# Substitutions in a helical minibinder against PpsA

A tryptophan on a short helix marks this site on phthiocerol/phenolphthiocerol synthesis polyketide synthase type I PpsA, from Actinomycetes. The binder is a 90-residue miniprotein. All structures and outcomes here are computed, and none comes from an assay.

Target, possibly a single domain of PpsA: MQTVTASEAQAWLVEKLAVRLEVEASEIDVERYFDEFDLDSTEALILAGELEKWLGFELEATALWYHPTVAALSEHIAEESANHVAAA

Starting binder: QRSRRERARLVRRIRRWVDQAPEKVPYFEKYVDPETINELEEALEEVEGALEAFDEAGDGDDDDLFDKLMAAFRELLKVARRVVKEIESR

The two are predicted to dock like this:
Amino acid sequence: MQTVTASEAQAWLVEKLAVRLEVEASEIDVERYFDEFDLDSTEALILAGELEKWLGFELEATALWYHPTVAALSEHIAEESANHVAAA
Amino acid sequence: QRSRRERARLVRRIRRWVDQAPEKVPYFEKYVDPETINELEEALEEVEGALEAFDEAGDGDDDDLFDKLMAAFRELLKVARRVVKEIESR
Repeated sequence: MQTVTASEAQAWLVEKLAVRLEVEASEIDVERYFDEFDLDSTEALILAGELEKWLGFELEATALWYHPTVAALSEHIAEESANHVAAA
Repeated sequence: QRSRRERARLVRRIRRWVDQAPEKVPYFEKYVDPETINELEEALEEVEGALEAFDEAGDGDDDDLFDKLMAAFRELLKVARRVVKEIESR
């Protein structure tokens, strides 16, 4: 299993948000805080679950709260992906 | 360490999330194991208590109360994720 890069994670998140918000990917501001998007609490949990399925490993439950933008979360994912592969 | 402003934003997000969650419990009860629902409700009560304690401290500089709030919220999210997984498996 190869590591996931920040760029790959960002592209995945942008695509999923664009679909859920019914906008084009270019309209997703990667520096915008997640709480400024119109996602309800259930959709945020579903998105987090989909992300973990795509990654093949679990993220800390509060990751989207501690890393509150697409850009910040993508960097965190890349770090966790590298750590996950190294531990395996 | 998080700035005072970042903590305030996190707390507002947690409060908003916690305010929304009880409205969804009746819909979850149809599809989810009653023990999981009990765990969800207990975890919600823990977060609500931690939020109240944090608010009573009144300045956002209390690292111990903030850490307790985040720990309670983390456990709430773990249970909430299990609830969603049980619904999706149906």

The binder's first and third helices meet around target Trp65, touching it through Leu10, Arg13, Trp17, Phe73 and Leu77. Nearby are the target's nonpolar Leu45 and its acidic Asp35, Asp40, Glu52 and Glu60. Every substitution is in the binder, and each round is compared with the parent, the best design up to that point.

## Round 1: Arg16Lys

Arg16Lys leaves predicted affinity about level, and the parent stays. Arginine donates a hydrogen bond to the backbone of target Asp35, whereas the shorter lysine only grazes that residue. Binder Gln20 also loses its bond to the backbone of target Ser41. Neither bond appears essential here.

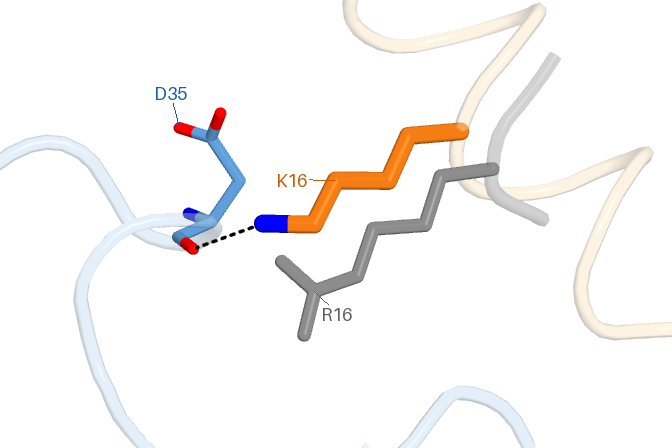
Arg16Lys beside target Asp35, with the old side chain gray, the new one orange and target residues blue. Dashes in these pictures mark polar contacts in a single prediction; the text goes by what most predictions agree on, which may be fewer bonds.

## Round 2: Leu10Ile + Ile14Val

With Leu10Ile + Ile14Val, predicted affinity rises, and both are carried forward. Ile10 keeps leucine's contact with target Trp65 and adds Tyr66, while Val14 rests against Trp65, which Ile14 hardly reached. Binder Arg13, Phe66 and Met70 gain packing too, though Arg2 loses a hydrogen bond. The pair may let the first helix fit more closely around the aromatic rings.

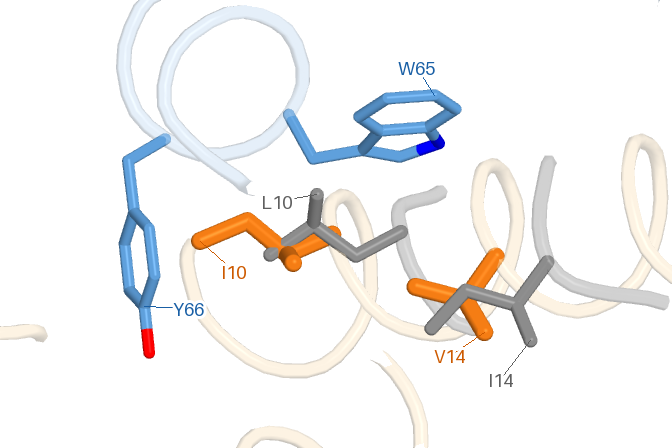
Leu10Ile + Ile14Val with target Trp65 and Tyr66.

## Round 3: Glu6Ile + Arg13Gly + Arg81Asn

Predicted affinity falls sharply with Glu6Ile + Arg13Gly + Arg81Asn, and no reliable complex emerges. In the parent, Glu6 has no regular partner, Arg13 lies against target Asp35 and Pro68 and hydrogen-bonds to Trp65, and Arg81 pairs with target Glu52. Glycine removes a well-connected side chain and tends to weaken helices, making it a plausible but unproven cause.

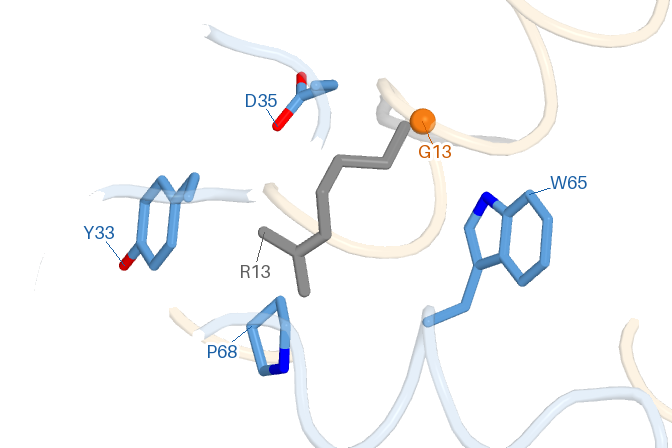
Arg13Gly laid onto the parent's pose, with target Tyr33, Asp35, Trp65 and Pro68.

## Round 4: Phe28Asp + Arg81Ile

Phe28Asp + Arg81Ile makes predicted affinity fall. Ile81 trades the salt bridge with target Glu52 for packing on Leu45, and Asp28 loses phenylalanine's faint contact with target Thr42. Binder Trp17 and Val84 come off Leu45, and Lys24 loses its bridge to target Asp40. Either the missing charge at 81 or disturbed binder packing around 28 could be responsible.

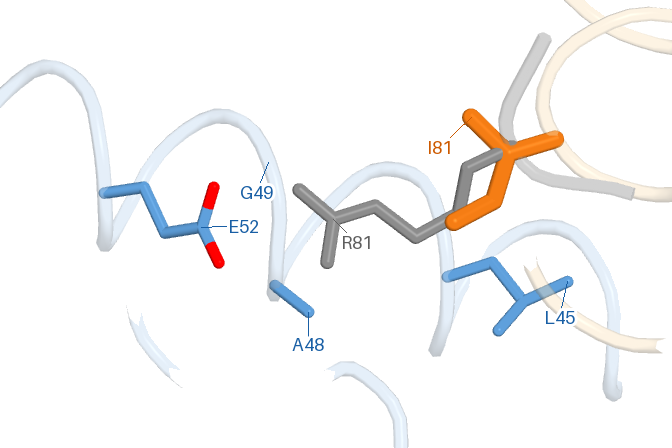
Arg81Ile with target Leu45, Ala48, Gly49 and Glu52.

## Round 5: Arg2Met + Arg9Gln + Ile10Tyr

A large fall in predicted affinity follows Arg2Met + Arg9Gln + Ile10Tyr. Met2 still lies on target Tyr66, and Gln9, like arginine, only brushes Tyr33. Tyr10 adds hydrogen bonds to the backbone of target Trp65 and Tyr66, but binder Phe66 loses its contact with Tyr66 and Met70 its contact with Thr62. The larger ring may crowd out its neighbors.

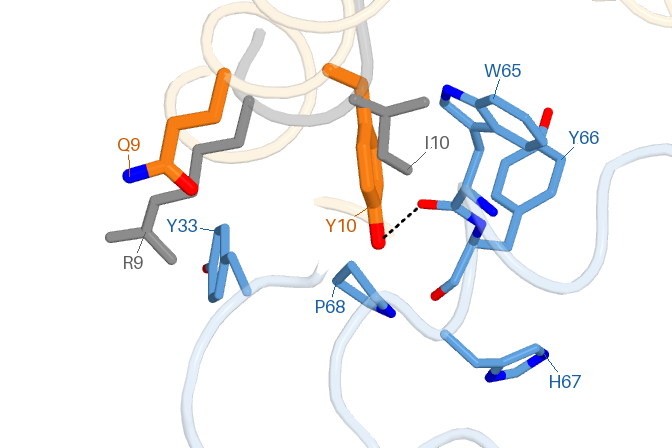
Ile10Tyr and Arg9Gln with target Tyr33, Trp65, Tyr66, His67 and Pro68.

## Round 6: Arg9Asp + Arg16Lys + Glu88Arg

Arg9Asp + Arg16Lys + Glu88Arg brings a rise in predicted affinity and becomes the parent. All three positions previously had only glancing contacts. Asp9 now packs against and hydrogen-bonds to target Tyr33, and Lys16 forms a salt bridge with Asp35, as does binder Arg12. Arg88 lies on target Ile46 and pairs with Glu50, despite approaching the target's positive Arg20.

Better charge matching is a reasonable explanation. Arg16Lys made no clear difference alone in round 1, so any benefit from it seems to depend on the surrounding sequence.

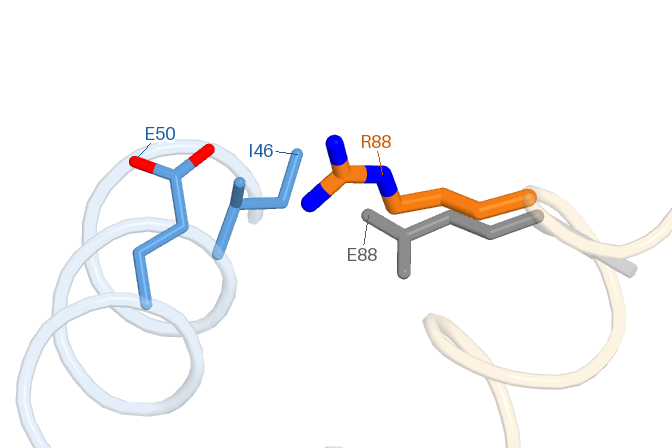
Glu88Arg with target Ile46 and Glu50.

## Round 7: Arg13His + Arg74Tyr

With Arg13His + Arg74Tyr, predicted affinity falls steeply, leaving no dependable pose. The parent's Arg13 spans target Tyr33, Asp35, Trp65 and Pro68, while Arg74 touches Thr62 and bridges to Glu60. Both positions exchange a flexible cation for a largely neutral ring next to an acid, so either could account for the loss.

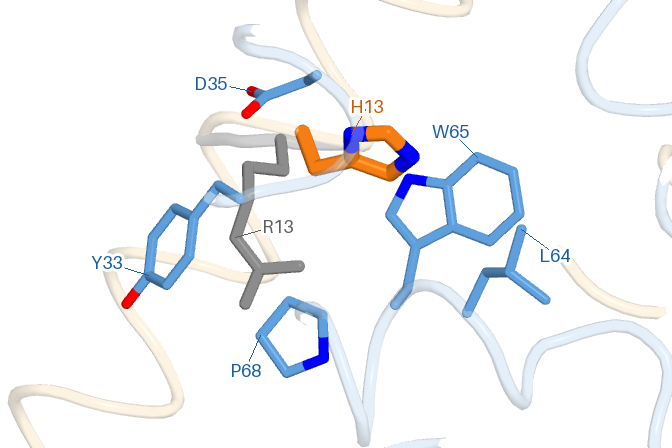
Arg13His laid onto the parent's pose, with target Tyr33, Asp35, Leu64, Trp65 and Pro68.

## Round 8: Phe73Asn

Predicted affinity falls a long way with Phe73Asn alone, and the binder can no longer be placed with confidence. Phenylalanine lies against target Trp65. A small polar amide offers the indole much less nonpolar surface and may also weaken the binder's own core.

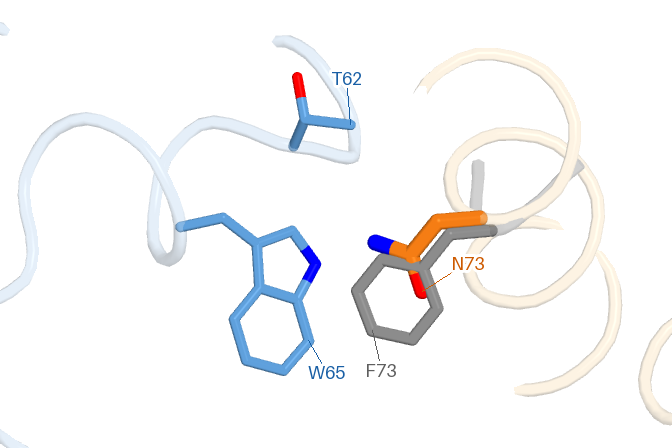
Phe73Asn with target Thr62 and Trp65.

## Round 9: Trp17Phe

Trp17Phe holds predicted affinity roughly steady and is not adopted. Phenylalanine keeps the packing on target Ser41, Leu45 and Trp65 but cannot donate tryptophan's hydrogen bond to the Ser41 backbone. Binder Arg88 also moves away from target Arg20. Aromatic packing seems to matter more at 17 than the hydrogen bond.

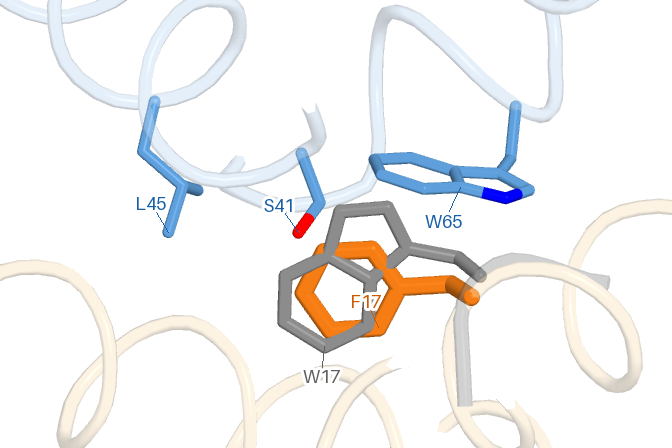
Trp17Phe with target Ser41, Leu45 and Trp65.

## Round 10: Asp9Ile + Lys16Gln + Leu77Ser

Asp9Ile + Lys16Gln + Leu77Ser causes a heavy fall in predicted affinity, with no trustworthy pose. Isoleucine cannot make Asp9's hydrogen bond to target Tyr33, and glutamine lacks the charge that pairs with Asp35. Serine is probably too small and polar to cover target Ala61, Thr62 and Trp65 as leucine does. These costs cannot be separated.

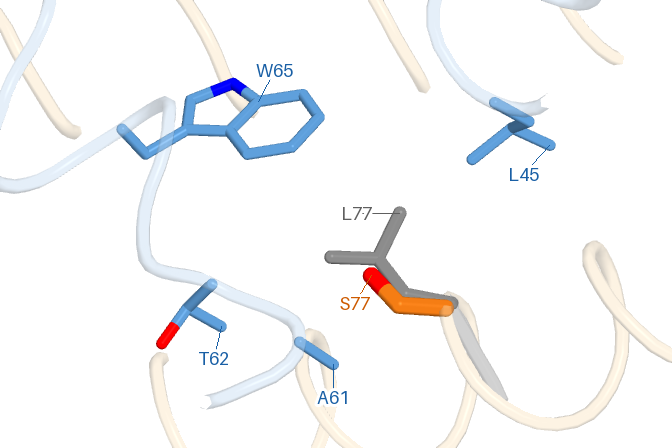
Leu77Ser laid onto the parent's pose, with target Leu45, Ala61, Thr62 and Trp65.

## Round 11: Arg13Lys + Leu77Ile

Predicted affinity falls with Arg13Lys + Leu77Ile. Lys13 gains a salt bridge with target Asp35 but loses arginine's packing and hydrogen bonding with Trp65. Ile77 stays on Ala61 and Trp65 while exchanging Thr62 for Leu45, and binder Asp9 no longer packs on Tyr33. Preserving charge and hydrophobicity is apparently not enough, so shape probably matters at one or both positions.

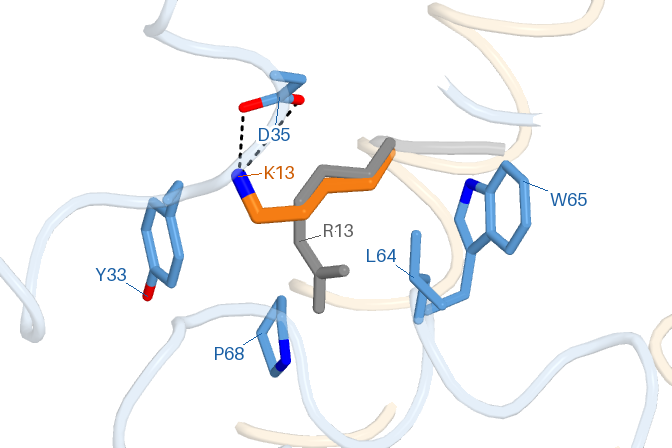
Arg13Lys with target Tyr33, Asp35, Leu64, Trp65 and Pro68.

## Round 12: Trp17Phe + Phe73Tyr + Arg88Lys

Under Trp17Phe + Phe73Tyr + Arg88Lys, predicted affinity falls drastically and the binding mode becomes uncertain. This parent tolerated Trp17Phe alone, which points to the other substitutions or to the combination. Tyr73 may bury an unpaired hydroxyl beside target Trp65, while Lys88 keeps its charge but may not reproduce arginine's contacts with Ile46 and Glu50.

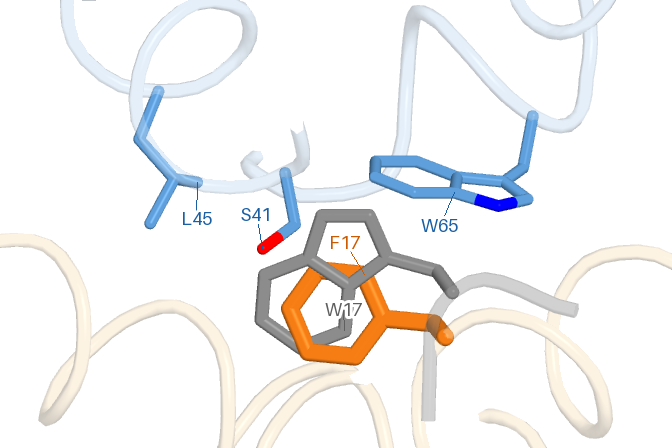
Trp17Phe laid onto the parent's pose, with target Ser41, Leu45 and Trp65.

## Round 13: Ala21Glu

Predicted affinity rises with Ala21Glu, which joins the parent. Alanine has no lasting target contact, but glutamate reaches far enough to hydrogen-bond to target Ser41. Binder Gln20 now packs on Asp40 and Ser41 and bonds to the Ser41 backbone, and Arg88 moves clear of target Arg20. The gain belongs to this substitution, probably through the added polar contacts around the serine.

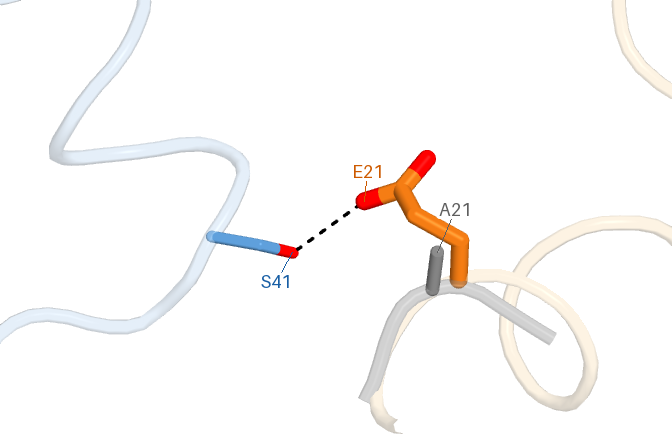
Ala21Glu beside target Ser41.

## Round 14: Arg74Asp

Arg74Asp produces a fall in predicted affinity. Arginine packs and forms a salt bridge with target Glu60, whereas aspartate only skims Ala61 and Thr62. Binder Trp17 also loses its hydrogen bond to Ser41. The likely cost is replacing an attractive charge pair with a short acid that Glu60 would repel.

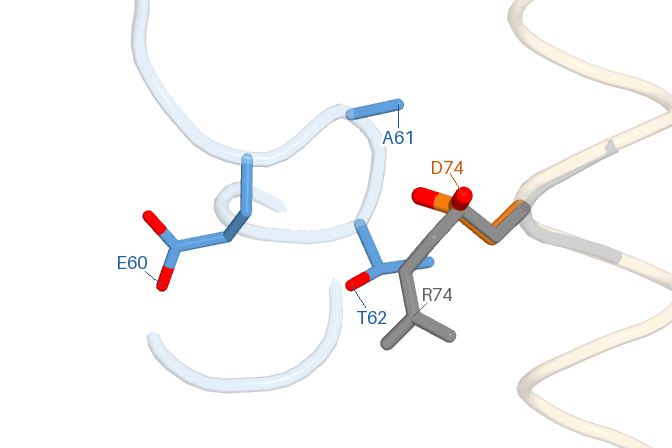
Arg74Asp with target Glu60, Ala61 and Thr62.

## Round 15: Trp17Phe + Asp19Arg + Val84Leu

Predicted affinity falls with Trp17Phe + Asp19Arg + Val84Leu. Phe17 again keeps its packing without the hydrogen bond to target Ser41, and position 19 stays off the interface. Leu84 remains on target Leu45 but shifts from Ile46 to Thr42. Small costs may be accumulating, though the contacts identify no clear cause.

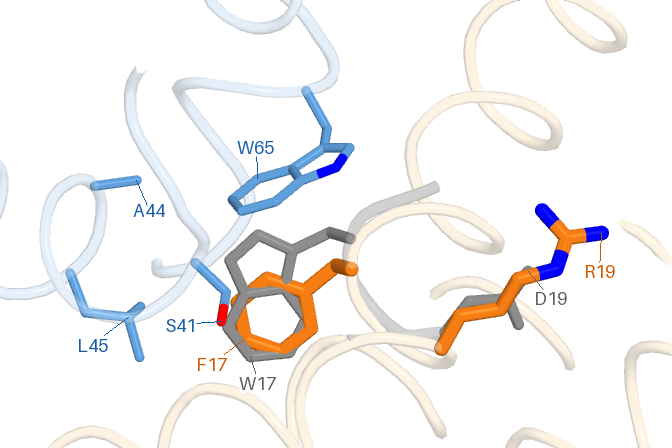
Trp17Phe and Asp19Arg with target Ser41, Ala44, Leu45 and Trp65.

## Round 16: Val11Ala + Arg74Asp

Val11Ala + Arg74Asp also makes predicted affinity fall. Neither residue at 11 engages the target. Asp74 again gives up the bridge to target Glu60, while binder Trp17 loses its bond to Ser41 and Asp9 its packing on Tyr33. Given round 14, the charge reversal is a sufficient explanation.

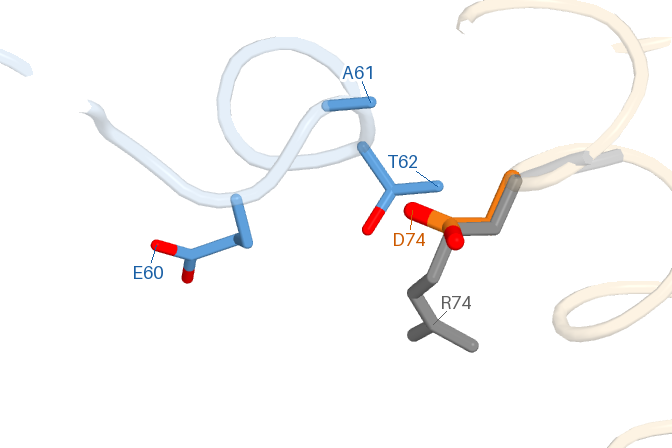
Arg74Asp near target Glu60, Ala61 and Thr62.

## Round 17: Pro22Arg + Ile87Val

Pro22Arg + Ile87Val gives a rise in predicted affinity, and both are kept. Neither position touches the target consistently, before or after. Binder Val84 gains packing on target Thr42, while Gln20 and Lys24 lose some contacts around Ser41. The contacts do not explain the gain, although replacing a proline could change the shape or stability of the first helix.

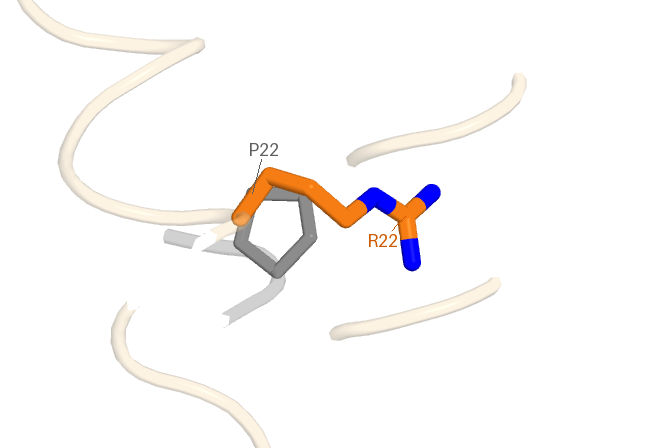
Pro22Arg, with no target residue close enough to draw.

## Round 18: Glu75His + Val84Leu

Predicted affinity is essentially unchanged by Glu75His + Val84Leu, so the parent stands. Position 75 has no stable target partner in either form. Valine at 84 touches target Thr42, Leu45 and Ile46, whereas leucine keeps only Thr42, and binder Arg88 comes off Ile46. This edge of the interface seems to tolerate some lost packing.

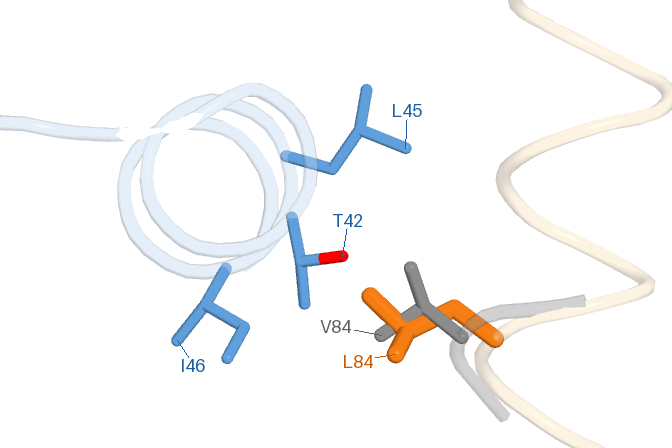
Val84Leu with target Thr42, Leu45 and Ile46.

## The resulting design

The best design is the one from round 17, carrying Arg9Asp + Leu10Ile + Ile14Val + Arg16Lys + Ala21Glu + Pro22Arg + Ile87Val + Glu88Arg. Its predicted affinity is far above that of the start, and its interface is modelled with confidence.

Final binder: QRSRRERADIVRRVRKWVDQEREKVPYFEKYVDPETINELEEALEEVEGALEAFDEAGDGDDDDLFDKLMAAFRELLKVARRVVKEVRSR

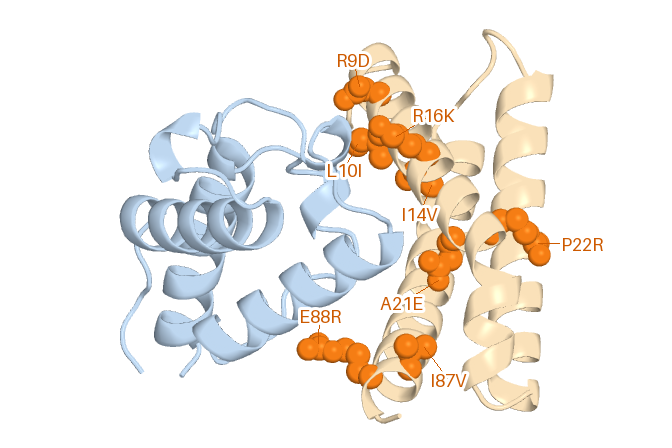
The final complex, with the target pale blue, the binder pale orange and side chains that differ from the start as orange spheres.

## What this target wants from a binder

The predictions favor a close nonpolar fit around target Trp65, supplied by binder Ile10, Val14, Trp17, Phe73 and Leu77. Phenylalanine at 73 has the most direct support, and either tryptophan or phenylalanine can serve at 17. Arginine is favored at 13, where it reaches from target Asp35 to Trp65, although every replacement tried came with other substitutions.

Around this center, the predictions favor positive side chains facing the target's acids: binder Arg12 and Lys16 at Asp35, Lys24 at Asp40, Arg74 at Glu60 and Arg81 at Glu52. Of these, Arg74 has the clearest evidence. Hydrogen-bond acceptors suit the target's hydroxyls, with Glu21 at Ser41 and, less certainly, Asp9 at Tyr33. Val84 and Arg88 cover the edge near target Ile46.

The clearest things to avoid are a small polar residue at 73 and an acid at 74. Combined substitutions also argue for caution with tyrosine at 10 or 73, serine at 77, and any replacement of Arg13 or Arg81. New hydrogen bonds or salt bridges do not guarantee higher predicted affinity when packing around target Trp65 and Tyr66 is lost with them.